# Side-chain replacements in a minibinder against an HNH endonuclease motif protein

The target is a Pseudonocardiaceae protein containing an HNH endonuclease signature motif, possibly just one domain of it. The site combines its N-terminus and first helix with a strand-and-loop segment near the C-terminus.

Target sequence: MSQKTARALVYSRSAGVCERCGHQHATEWHHRKNRSQGGKWTAANGLHVCSQCHRWITEHPAKAATRGYVVRSWQSPLEVPVRLAWHGYVILDDIGGMTPALIDLGGAA

Starting minibinder, 83 residues: SDAETARATAGDPPEVRALRAKIIKFMRENLTREVGLSPDDVEELIRKSNRIKDLERLQEFGRIIRRLVALGKADQRRRRAAQ

The two are predicted to dock like this:
């Protein structure tokens, strides 16, 4: 999937509003998994954020990882929940969608 | 391809298959022209749509695609108005 397609899907998903704070204009693309760690241009790996939230993610990597804004090298952006403004924790997909994150208690309960 | 879609979706309910066909036609007609997506990326999105077996989930995908095209058209209008 190309950079252009990934940007189009994520920018449509965000509607131009920062996906972390929910009230500032989104102006920056953030890779949840860094490209140096195998992160790709995909809708699940991208967040559309304001500059303030992008700086916060950079300055607080442990907290960012806990909230899913940072994805570790051994993890998949498709599997790691992320806390989005107005949506709570969600699982992102590669077609610009999201689903509520499920706590994995075996699913059968 | 149409043959790959037919194989991947052969067991789906008729209403799911009909909706997917409409969405695929819409994607092929609009995503490259209005959004600038490459043909390879459009075919990748089509392949992903074949994995969506639930009608409600497929309706959501259709809304995502329509929003993508609407934003592409709005962006084109802004660029032309600025010339």
């Amino acid at each position: 999937m190309s950079q252009k397609t990934a940007r189009a899907l994520v920018y449509s998903r965000s509607a131009g509003v920062c996906e972390r704070c929910g009230h500032q204009h989104a102006t920056e693309w953030h890779h949840r998994k860094n490209r140096s760690q195998g992160g790709k241009w995909t809708a699940a790996n991208g967040l559309h954020v304001c500059s303030q939230c992008h700086r916060w993610i950079t300055e607080h990597p442990a907290k960012a990882a806990t909230r899913g804004y940072v994805v570790r090298s051994w993890q998949s952006p498709l599997e790691v929940p992320v806390r989005l403004a107005w949506h709570g924790y969600v699982i992102l997909d590669d077609i610009g969608g999201m689903t509520p994150a499920l706590i994995d208690l075996g699913g059968a309960a | 391809s149409d043959a790959e879609t037919a194989r991947a979706t052969a067991g789906d309910p008729p209403e799911v298959r009909a909706l997917r066909a409409k969405i695929i036609k819409f994607m092929r007609e609009n995503l490259t022209r209005e959004v600038g997506l490459s043909p390879d990326d459009v075919e990748e999105l089509i392949r992903k749509s074949n994995r969506i077996k639930d009608l409600e989930r497929l309706q959501e995908f259709g809304r995502i695609i329509r929003r993508l095209v609407a934003l592409g058209k709005a962006d084109q209008r802004r660029r032309r108005a600025a010339q």

All structures and binding effects here were model predictions, so experiments might show something different.

Initially, binder helix 3 lay against target Met1, Ser2 and Thr5, and helix 4 against target Ala8, Leu9 and Ser12. Both reached target Ile95. Each round modified the best design so far, called the template.

## Round 1: F61Y+G72A

For predicted binding, F61Y+G72A was harmful. In binder helix 4, Phe61 had rested on target Ile95, while Gly72 had no stable contact. A hydroxyl may suit that nonpolar spot poorly, but the variant could not be placed reliably and neither replacement was tested alone. The template stayed.

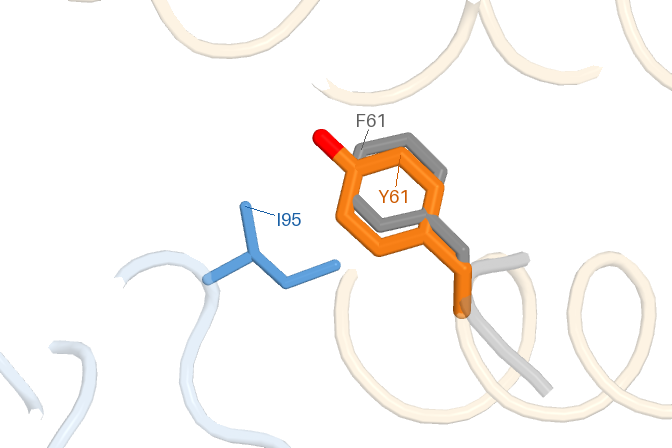
F61Y beside target Ile95, with the old side chain gray, the new one orange and target residues blue. Here and below, any dashes link polar atoms that lie close in one sampled model; only those that persist from model to model count as bonds in the text.

## Round 2: G36L+R67H

With G36L+R67H, modelled binding suffered badly, and the pair was dropped. Binder Gly36, in a loop, had grazed target Lys4, and Arg67 had leaned on target Ser12. No dependable pose emerged. Leucine might strain a glycine loop, and histidine lacks arginine's reach, so either could have been responsible.

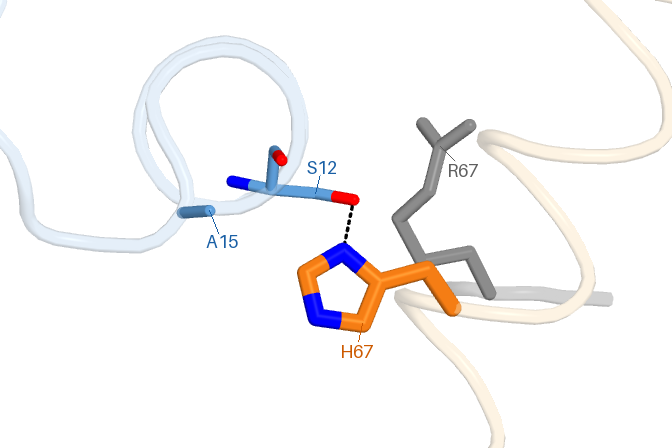
R67H near target Ser12 and Ala15.

## Round 3: R57V+F61L

Introducing R57V+F61L gave a steep decline in predicted binding. Binder Arg57 had only brushed target Thr99, while Phe61 met target Ile95. Both side chains shrank, and valine favors helices less than arginine does, but an uncertain pose left the cause open. The starting design remained the template.

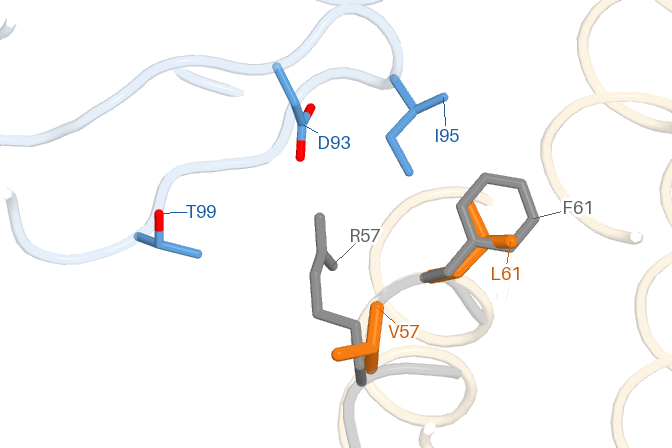
R57V+F61L laid onto the earlier pose, with target Asp93, Ile95 and Thr99.

## Round 4: L45F+E60Q

The binder was changed by L45F+E60Q, and a large enhancement in computed binding followed. In binder helix 3, Leu45 had skimmed target Met1, Leu9 and Ile95, whereas Phe45 settled against target Thr5, Ala8 and Leu9. Binder Glu60 had lacked a steady partner, while neutral Gln60 reached target Ile95.

Hydrogen bonding to target Ser2 passed from binder Asp41 to Glu44, which also bonded to target Thr5 as binder Leu37 left it. Fuller packing and this rearrangement plausibly helped, though neither replacement could take sole credit. Both entered the template.

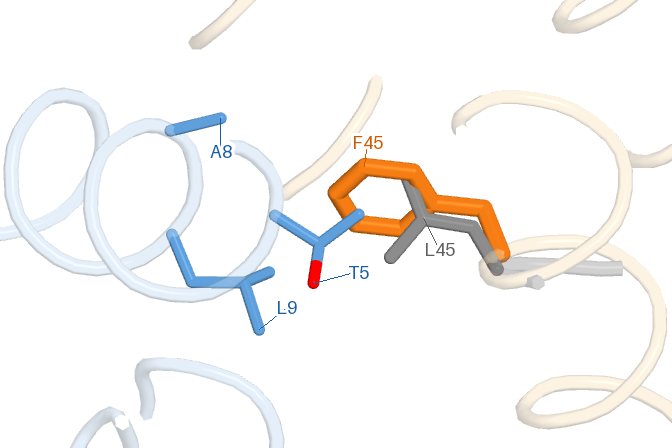
L45F against target Thr5, Ala8 and Leu9, with the old binder laid onto the new pose.

## Round 5: D41E

Under D41E, predicted binding was essentially unaffected. Either acid lay against target Lys4 and Thr5, although binder Glu44 lost its contact with target Met1. Extra length with the same charge apparently offered little, and Asp41 stayed.

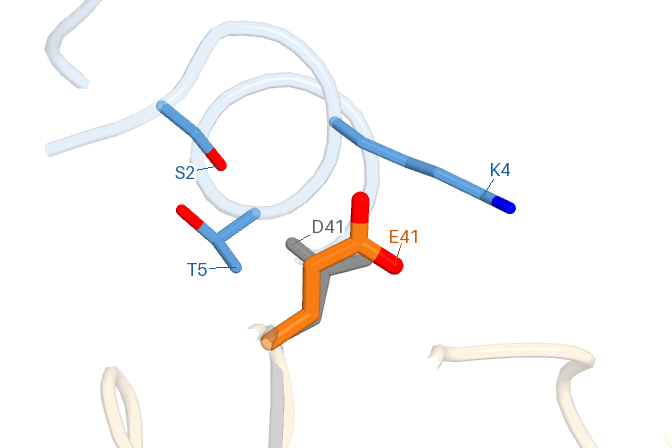
D41E beside target Ser2, Lys4 and Thr5.

## Round 6: K48I

Judged against the template, K48I conferred improved predicted binding. Lys48, in binder helix 3, had contacted target Met1 and Ile95 and hydrogen-bonded to the backbone of target Asp94. Ile48 made only glancing contact with target Met1, Thr5, Leu9 and Ile95, and binder Asp41 slipped off Thr5.

These contacts did not explain the gain. Perhaps removing a charge from largely nonpolar surroundings lowered the cost of shedding water. K48I was carried forward.

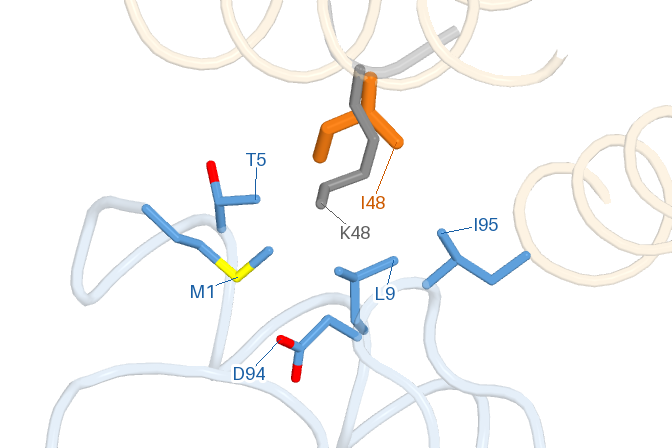
K48I among target Met1, Thr5, Leu9, Asp94 and Ile95.

## Round 7: L71E

For modelled binding, L71E was very harmful. Leu71, in binder helix 4, had covered target Tyr11 and Ala15, but glutamate merely brushed target Ser12. Binder Ile64 also lost its backbone hydrogen bond to Ser12, and a new one from binder Gly36 to target Lys4 did not compensate. A ring and a methyl group probably made poor company for a carboxylate, and Leu71 stayed.

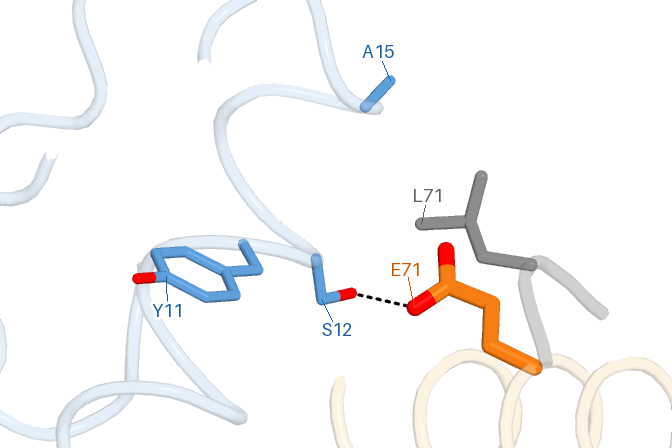
L71E near target Tyr11, Ser12 and Ala15.

## Round 8: E44Q+L71H

With E44Q+L71H, computed binding suffered heavily, and neither was kept. Binder Gln44 preserved the hydrogen bonds to target Ser2 and Thr5 but lost glutamate's packing there and on target Met1. Binder His71 still met target Tyr11 and Ala15, and added Ser12. With so much contact surviving, the cost may have come from the lost charge at 44 or the greater polarity at 71.

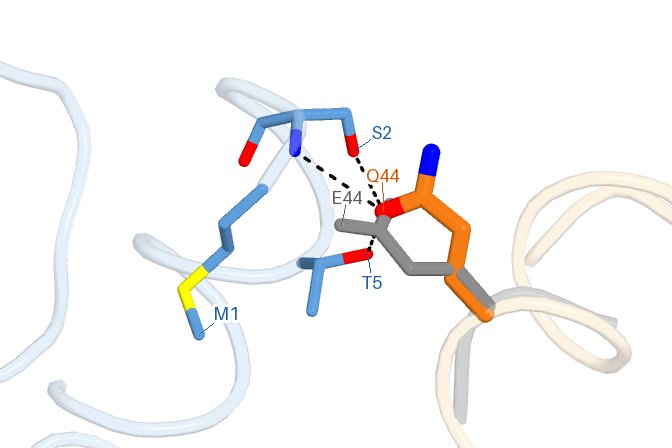
E44Q beside target Met1, Ser2 and Thr5.

## Round 9: E44L+Q60F

Introducing E44L+Q60F brought a sharp decline in expected binding. Leucine could not reproduce binder Glu44's side-chain hydrogen bonds to target Ser2 and Thr5. Phenylalanine added bulk where binder Gln60 had lightly touched target Asp93, Ile95, Gly97 and Met98. Without a trustworthy pose, both remained suspects, and both were discarded.

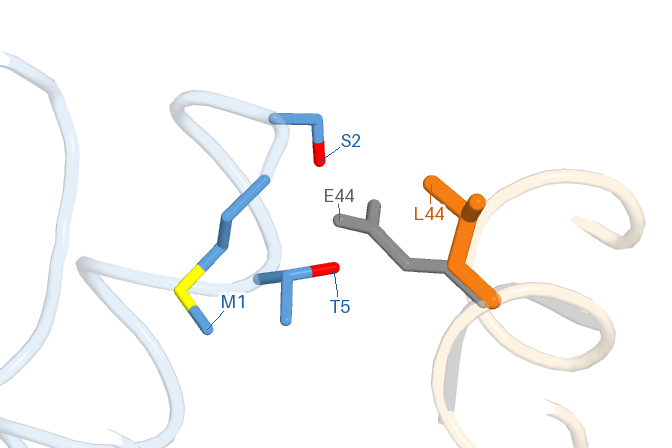
E44L laid onto the earlier pose, with target Met1, Ser2 and Thr5.

## Round 10: F45K+I64W

The binder was changed by F45K+I64W, and severe impairment of predicted binding followed. Binder Phe45 had covered target Thr5, Ala8 and Leu9, and Ile64 had fitted against target Ile95 and Gly96. Burying a charge or wedging in an indole could each be costly, though the variant's placement was unresolved. The template stood.

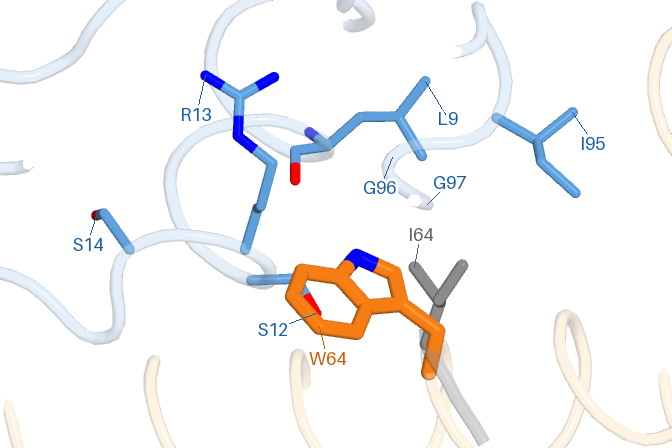
I64W laid onto the earlier pose, near target Leu9, Ser12, Arg13, Ile95 and Gly96.

## Round 11: R67A+L71V

Under R67A+L71V, modelled binding was far worse. Binder Arg67 had pressed on target Ser12 and hydrogen-bonded to its backbone, which left alanine only a faint contact once the long side chain was gone. Binder Val71 kept target Tyr11 but lost Ala15, and binder Ile64 lost target Ile95. The shorter pair probably loosened helix 4's hold, and it was dropped.

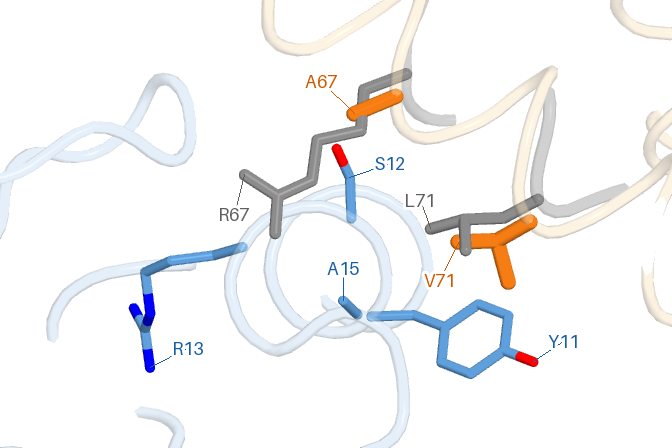
R67A+L71V with target Tyr11, Ser12, Arg13 and Ala15.

## Round 12: R57V+L68W

Against the template, R57V+L68W conferred greatly diminished predicted binding. Binder Arg57 by now formed a salt bridge with target Asp93, which valine could not supply. Binder Leu68 sat on target Ala8, where tryptophan may have been too large. No reliable pose distinguished these explanations, and neither replacement was retained.

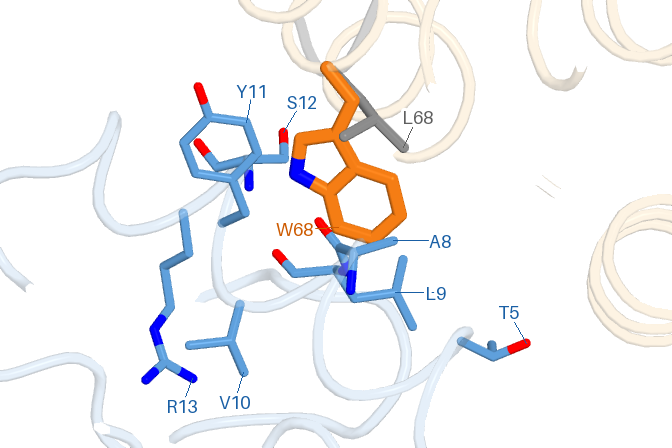
L68W laid onto the earlier pose, with target Thr5 and Ala8 through Arg13.

## Round 13: I52R+I64V

For computed binding, I52R+I64V was harmful. At binder loop position 52, arginine met target Ile95 as isoleucine had, but brought a charge to a nonpolar contact. Binder Val64 kept the backbone hydrogen bond to target Ser12 while losing target Ile95 and Gly96. New contacts from binder Gln60 to target Asp93 and Ile95 did not rescue the pair, which was set aside.

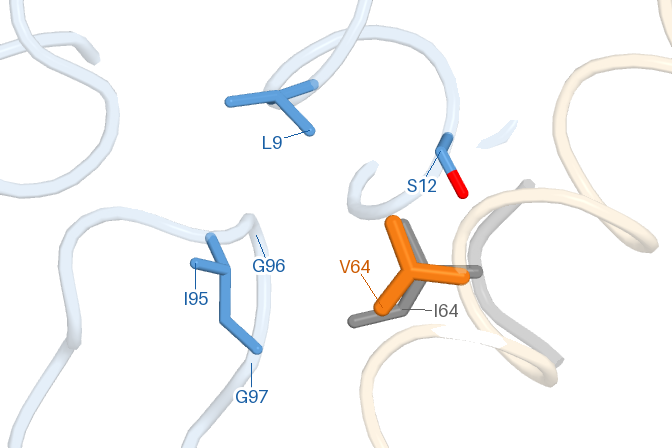
I64V among target Leu9, Ser12, Ile95, Gly96 and Gly97.

## Round 14: E44D+F45V

With E44D+F45V, predicted binding was about unchanged, so the template stayed. Binder Asp44 lost packing but kept hydrogen bonds to target Thr5 and the Ser2 backbone. Binder Val45 held target Thr5 while giving up Ala8 and Leu9. This suggested that an acid beside a hydrophobic residue mattered more than their exact sizes.

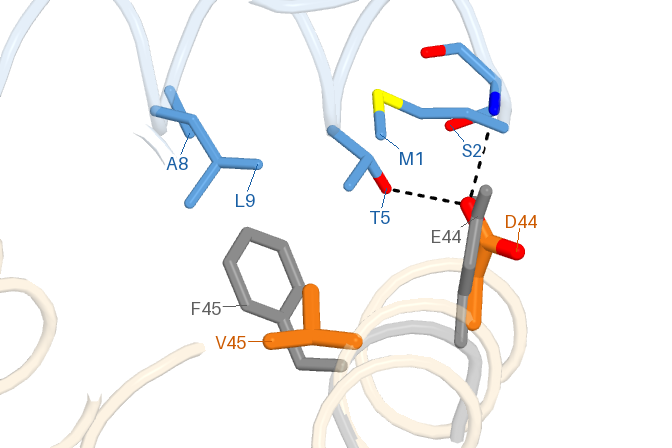
E44D+F45V with target Met1, Ser2, Thr5, Ala8 and Leu9.

## Round 15: I64V

Introducing I64V alone gave no appreciable shift in modelled binding, and it was not adopted. Valine lost target Ile95 but retained target Gly96 and the backbone hydrogen bond to Ser12. That pointed to I52R, alone or in combination, as the problem in round 13.

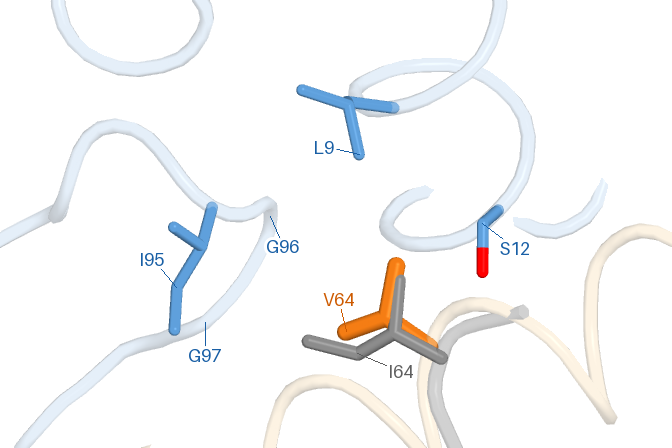
I64V near target Leu9, Ser12, Ile95, Gly96 and Gly97.

## Round 16: F61L

The binder was changed by F61L, and predicted binding was impaired. Leucine still contacted target Ile95, but binder Glu44 lost its hydrogen bonds to the target Ser2 and Thr5 side chains, gaining one to the Met1 backbone. Binder Gly36 and Leu37 picked up target Lys4 and Thr5. The ring may have helped set the binder's overall angle, and Phe61 stayed.

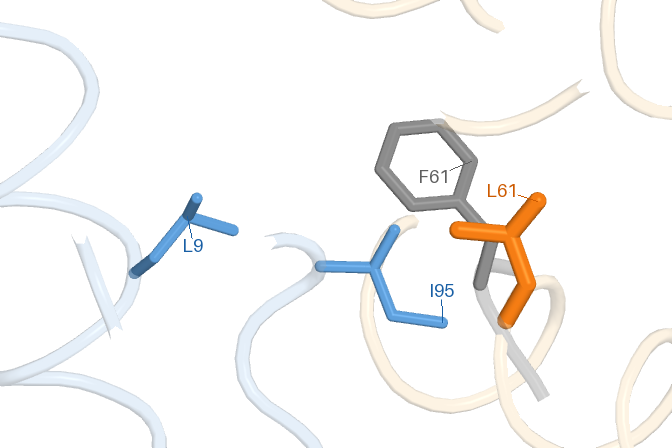
F61L beside target Leu9 and Ile95.

## The resulting design: L45F+K48I+E60Q

The best design came from round 6, with a confidently modelled interface and far better predicted binding than the start.

Final sequence: SDAETARATAGDPPEVRALRAKIIKFMRENLTREVGLSPDDVEEFIRISNRIKDLERLQQFGRIIRRLVALGKADQRRRRAAQ

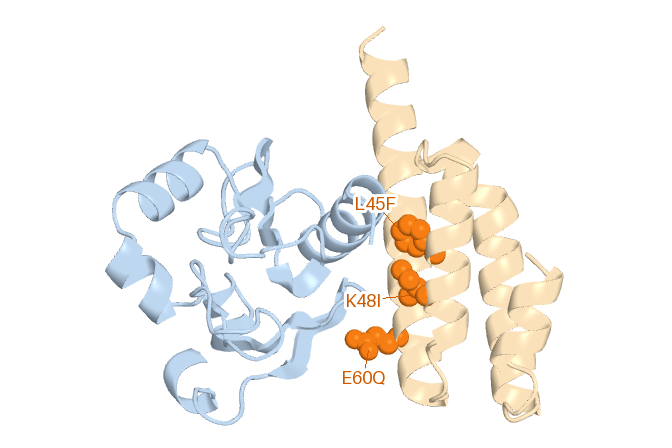
The final complex, with the target pale blue, the binder pale orange and side chains differing from the start as orange spheres.

## What this target wanted from a binder

On binder helix 3, the predictions favored an acid at 44 for hydrogen bonding to target Ser2 and Thr5, a hydrophobic residue at 45 against the target helix, and isoleucine over lysine at 48. Around target Ile95, they favored binder Ile52, Phe61 and either isoleucine or valine at 64. Binder Gln60 arrived with Phe45, so its own contribution remained uncertain.

The preferred helix 4 also placed Arg57 at target Asp93, Arg67 at target Ser12, Leu68 on target Ala8 and Leu71 across target Tyr11 and Ala15. The clearest things to avoid were an acid at binder position 71 and leucine at 61. Paired replacements suggested, less firmly, avoiding a neutral residue at 44, positive charges at 45 or 52, tryptophan at 64 or 68, and loss of either arginine.